Biochemist: The target is a putative zinc ribbon domain-containing protein from bacteria.

Target sequence: MPKGPFCQSCGMPLNKPEDFGTDEKGLHINDYCQYCYKDGQFTEPKITKEQMIEKVSPMIAEKMGMSAQEAKKITEDSVPNLKRWSDQCCGHCG

Starting minibinder sequence: DHFYYHGHNFYALLAYMYIRNLLNRVYRDRRLSRAEKRRRIREIIREKRRVVRAMTNEEAREMMFIYVDYLEREFERLLQ

Here is the predicted structure of the unmutated complex.
Amino acid sequence: MPKGPFCQSCGMPLNKPEDFGTDEKGLHINDYCQYCYKDGQFTEPKITKEQMIEKVSPMIAEKMGMSAQEAKKITEDSVPNLKRWSDQCCGHCG
Amino acid sequence: DHFYYHGHNFYALLAYMYIRNLLNRVYRDRRLSRAEKRRRIREIIREKRRVVRAMTNEEAREMMFIYVDYLEREFERLLQ
């Protein structure tokens, strides 16, 4: 059942054992998918939240068959709420 | 790069979370009356059905109707 945790970097549902990323010992972890986190490290450690949004948005438009504008709204709302990208400070804190 | 290998099921879930978040922001807005919450939630649902209806991937469209129908029922129940 596709009710497992979601990758906290890209939003991918983690349904199968091979979907899970791995820690430095090669053991599966629950927070990230295999494509975002491997051997205890992010596969793209320097990518920004904005760059992740730009990578995911066109895939939503293509795979779902929806406008680029709507796909962008989806990713701009979804990605920042993931653990990797969560910002406790709004950037205007004092 | 790995995003090319994911099917519409993955992306439909992101769209579901987005719509749920829109509805939750209205539901949790303590400045709105119950009637105003219900009105705005119905507006959002109507708009998202319009967007879903225009999707060109038929399987994804059917999945998204199921998600939007579920969210409508859930939030109508919460606002009874």

Structural biologist: None of these binders has been made or tested; all structures and effects on binding are predictions.

Biochemist: What does the binder replacement L13P do?

Structural biologist: Predicted affinity is much higher, and this mutant becomes the current lead. At the start of helix 2, proline keeps leucine's contacts with target F6 and P13 and adds target P2. Binder L14 gains target L82, while helix 1 trades several contacts. Proline is well suited to the beginning of a helix, and a more compact side chain may fit this patch better.

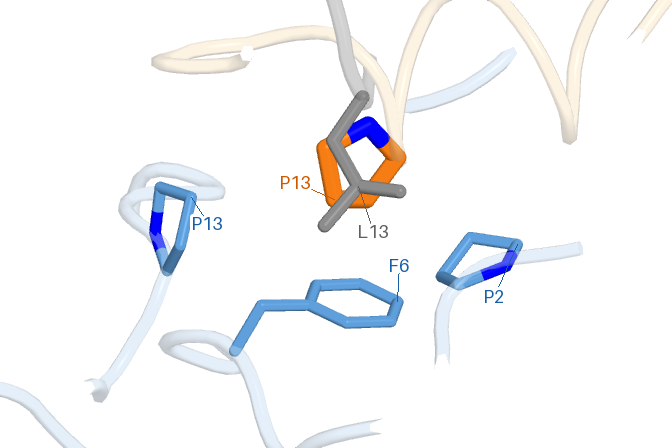
L13P beside target P2, F6 and P13, with the old side chain gray, the new one orange and target residues blue. The close-ups each come from a single predicted structure, whose polar contacts are dashed; a bond that most other predictions lack is treated as absent in the text.

Biochemist: How about Y5F/A15V?

Structural biologist: That pair is expected to hurt. In helix 1, Y5 has no lasting contact, and phenylalanine only grazes target K63. In helix 2, valine meets target I74 as alanine does. However, binder M17 and Y18 lose their contacts with target S78, and binder M55 leaves target M66. Either replacement could be responsible.

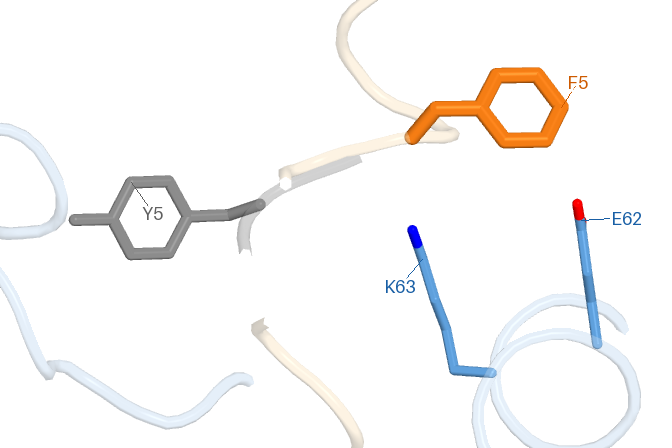
Y5F near target E62 and K63.

Biochemist: And D1G?

Structural biologist: Predicted affinity is essentially unchanged, so D1 stays. Neither residue at the binder's N-terminus engages the target consistently.

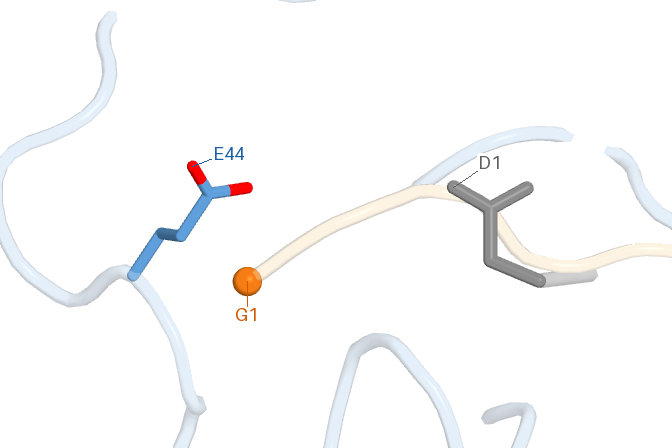
D1G with target E44.

Biochemist: What happens with Y67I?

Structural biologist: It is expected to make little difference, and we keep tyrosine. From helix 4, its ring rests against target M1 and P2, whereas the smaller isoleucine reaches only P2. Some contacts elsewhere also disappear, including binder L14's backbone hydrogen bond to target S78, without evident cost.

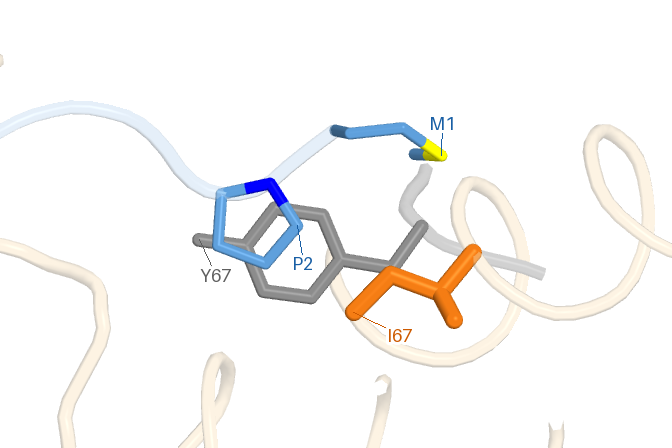
Y67I beside target M1 and P2.

Biochemist: What about F10I/A15P?

Structural biologist: The modelled interface improves, making this mutant, which retains L13P, the current lead. The contacts don't explain why. In helix 1, F10 lies against target M12 and K63, while isoleucine merely brushes target P13. Binder P15 keeps alanine's contact with target I74, and binder L14 and Y18 lose backbone hydrogen bonds to target S78. Proline might stiffen the first turn of helix 2, but neither replacement can be credited alone.

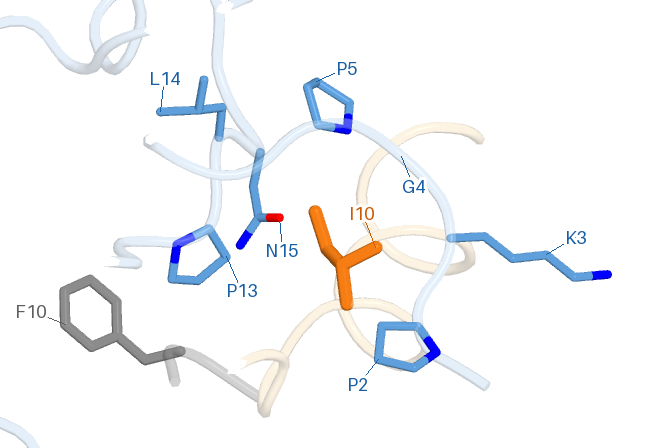
F10I with nearby target residues, including P13, L14 and N15.

Biochemist: How does L14E/Y67L fare?

Structural biologist: It is expected to reduce affinity sharply. Binder L14 in helix 2 normally nestles against target G11, S78 and L82, and binder Y67 against target M1 and P2. The mutant cannot be placed reliably, so its contacts are unknown. Since position 67 tolerated isoleucine earlier, I suspect the cost of putting glutamate's charge into a largely nonpolar site.

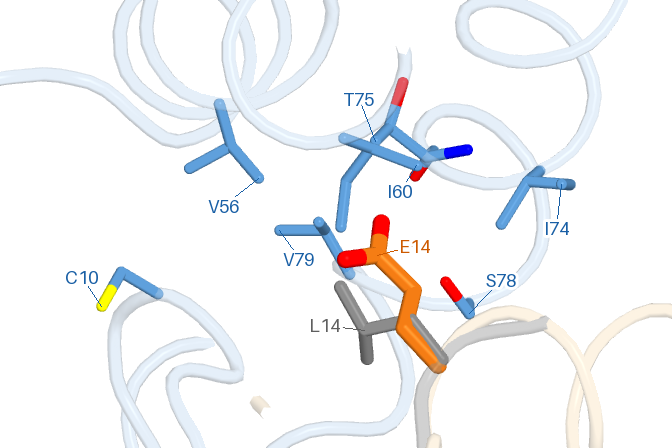
L14E overlaid on the earlier design's pose, near target V56, I60, S78 and V79.

Biochemist: What does Y16V do?

Structural biologist: Predicted affinity holds about level, and the current lead stays. Valine in helix 2 preserves tyrosine's contacts with target M1 and P2, and binder R20 now touches M1 too. The aromatic ring appears dispensable here.

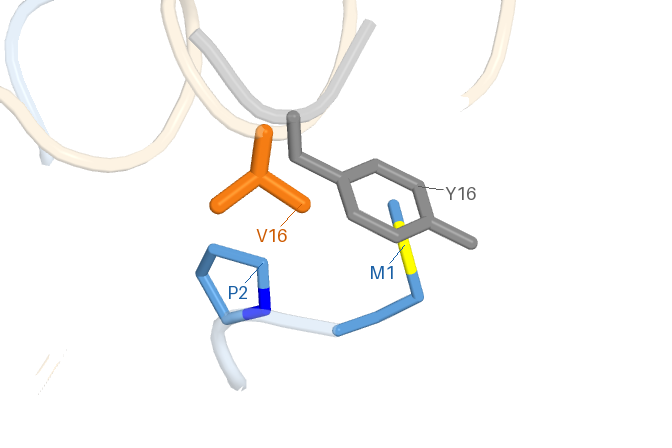
Y16V beside target M1 and P2.

Biochemist: And L14F/R25G, both in helix 2?

Structural biologist: Predicted affinity is lower. Phenylalanine keeps leucine's partners, adds target C10, V56, I60 and V79, and makes a backbone hydrogen bond to target S78. Glycine, though, removes binder R25's salt bridge with target D77 and may loosen the helix. Those costs could outweigh the extra packing, or the larger ring could itself be an awkward fit.

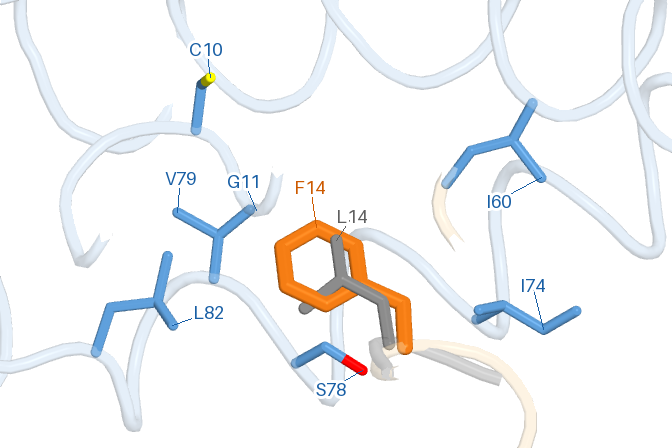
L14F among target C10, G11, I60, S78, V79 and L82.

Biochemist: What comes of P13V in the binder?

Structural biologist: The modelled interface is about as good, so proline remains. Both residues sit against target P2 and F6, and binder M17 picks up target L82. This suggests that the earlier gain at position 13 owes more to compact shape than to anything unique to proline.

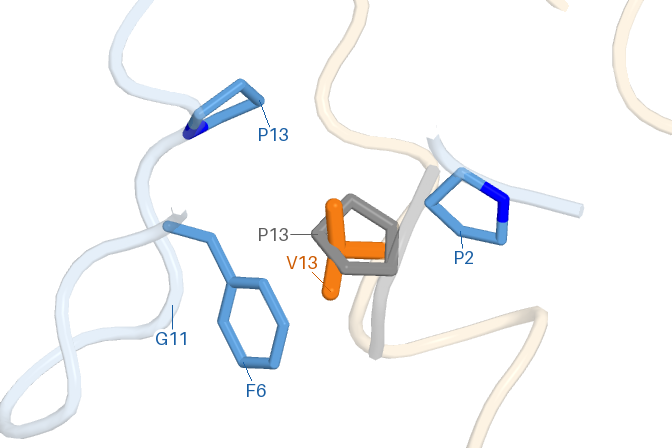
Binder P13V near target P2, F6, G11 and P13.

Biochemist: And P13A/R25M?

Structural biologist: Together they are expected to reduce affinity. Alanine still touches target P2 and F6, and binder F3 gains target K55 and V56, but uncharged methionine cannot replace the salt bridge to target D77. That loss is the likelier cause, although alanine may contribute.

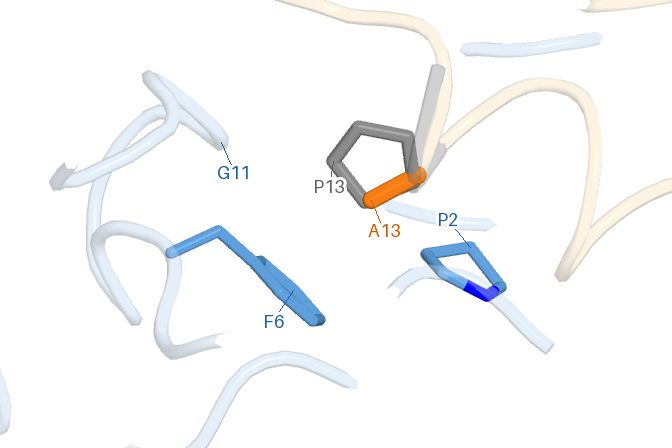
Binder P13A beside target P2, F6 and G11.

Biochemist: What about T56S?

Structural biologist: It is expected neither to help nor to hurt, and isn't carried forward. In the loop between helices 3 and 4, serine keeps the backbone-to-backbone hydrogen bond with target G65. Threonine's additional hydrogen bond to that glycine's backbone goes, apparently at little cost.

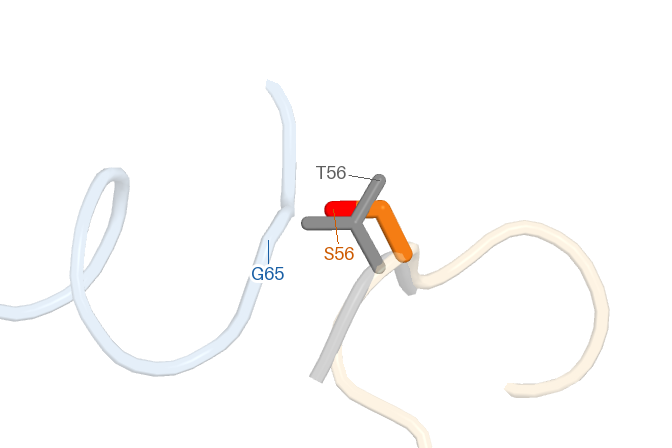
T56S beside target G65.

Biochemist: How does Y16S/T56Y compare?

Structural biologist: The modelled interface deteriorates. Tyrosine at 56 retains the backbone bond and leans on target G65, and binder M17 gains target N81. Serine at 16, however, lets go of target M1 and P2. Given that valine is tolerated, serine may be too small and polar for that patch, though a bulky residue in the loop could also matter.

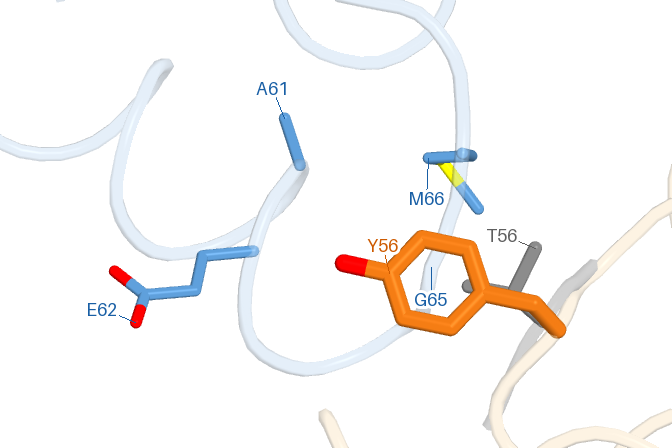
T56Y near target A61, E62, G65 and M66.

Biochemist: What does R25E do?

Structural biologist: It is expected to hurt. The salt bridge with target D77 disappears, glutamate finds no stable partner, and binder K48 ends up near the similarly charged target K73. This lone replacement supports a preference for arginine opposite D77, although reversing the charge may add repulsion as well as remove attraction.

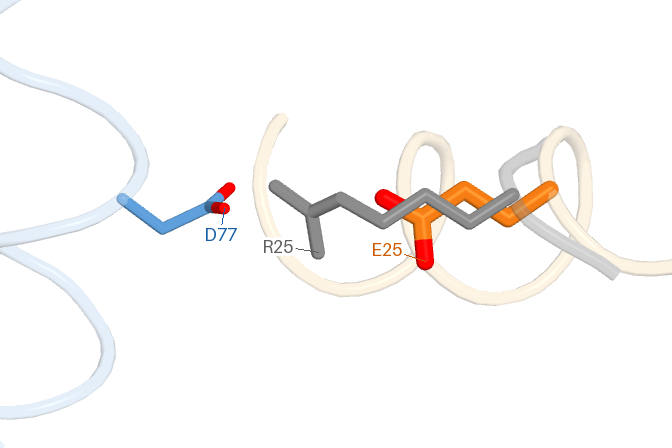
R25E with target D77.

Biochemist: And Y11W in helix 1?

Structural biologist: Predicted affinity scarcely moves, so Y11 stays. In the current lead, tyrosine only skims target P13 and M64. Tryptophan spreads across target C10 through P13, plus V56, M59, I60 and K63. The contacts don't reveal why that broader footprint brings no advantage.

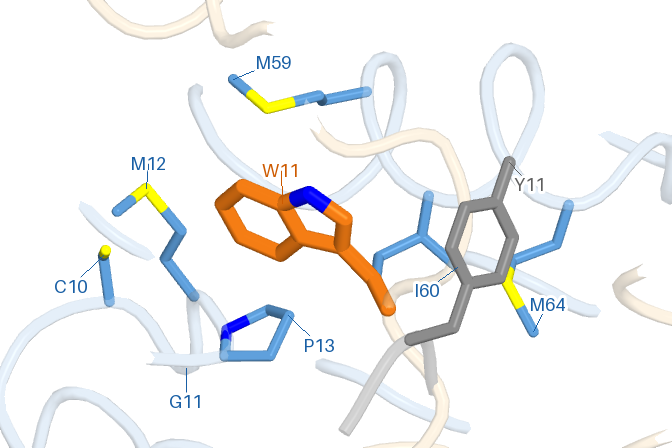
Y11W among target C10, G11, M12, P13, M59, I60 and M64.

Biochemist: What happens with L14K/P15E?

Structural biologist: The modelled interface deteriorates severely, with no dependable bound arrangement. In the current lead, binder L14 covers target G11, S78 and L82, and binder P15 meets target I74. Burying charged side chains there would mean stripping away their water, a plausible penalty, though I can't divide it between the replacements.

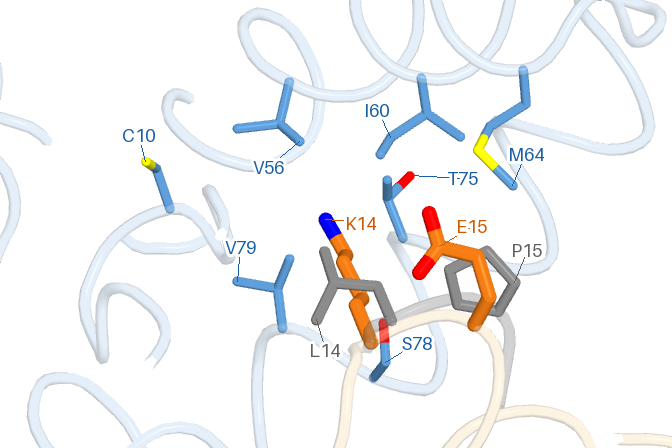
L14K/P15E overlaid on the earlier design's pose, near target V56, I60, M64 and S78.

Biochemist: How about I10L/A54R?

Structural biologist: Expected affinity is much the same, and neither is adopted. Leucine at 10 exchanges a glancing contact with target P13 for packing against target K63. Position 54, in helix 3, hardly reaches target G65 as either alanine or arginine.

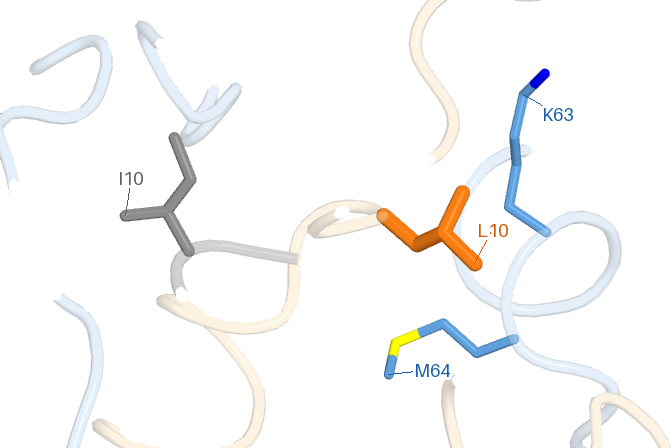
I10L near target K63 and M64.

Biochemist: And V51I?

Structural biologist: There is no appreciable change in predicted affinity, so valine stays. Both side chains rest on target E70 from helix 3, and isoleucine's extra carbon finds no new partner.

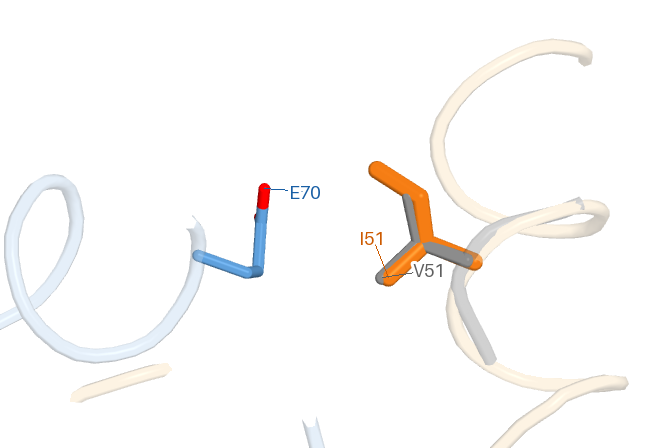
V51I beside target E70.

Biochemist: Which design comes out best overall?

Structural biologist: The one carrying F10I/L13P/A15P, with predicted affinity far above the starting design's and a confidently modelled interface.

Its sequence is: DHFYYHGHNIYAPLPYMYIRNLLNRVYRDRRLSRAEKRRRIREIIREKRRVVRAMTNEEAREMMFIYVDYLEREFERLLQ

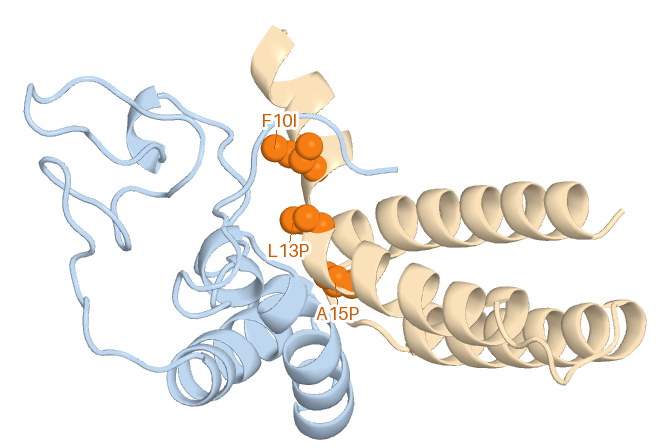
The final complex, with the target pale blue, the binder pale orange and the side chains changed by F10I/L13P/A15P as orange spheres.

Biochemist: So what does this target want from a binder?

Structural biologist: The predictions favor a nonpolar start to helix 2. That means compact proline or valine at 13 against target P2 and F6, leucine at 14 against target G11, S78 and L82, and tyrosine or valine at 16 against target M1 and P2. Proline at 15, facing target I74, is favored together with isoleucine at 10. Farther along, binder Y18 lies on target K73, I74 and D77, binder N21 hydrogen-bonds to D77, and arginine is preferred at 25 to pair with that same aspartate.

The binder's loop holds target G65 through the backbone of position 56, where threonine or serine serves. Binder M55, N57 and A60 gather around target M64, and binder K48 pairs with target E70, though no mutant probes those positions.

The predictions argue against charges at 14 and 15, serine at 16, and giving up R25, with the first two warnings inferred from paired replacements. They also give no reason to add bulk simply to touch more of the target.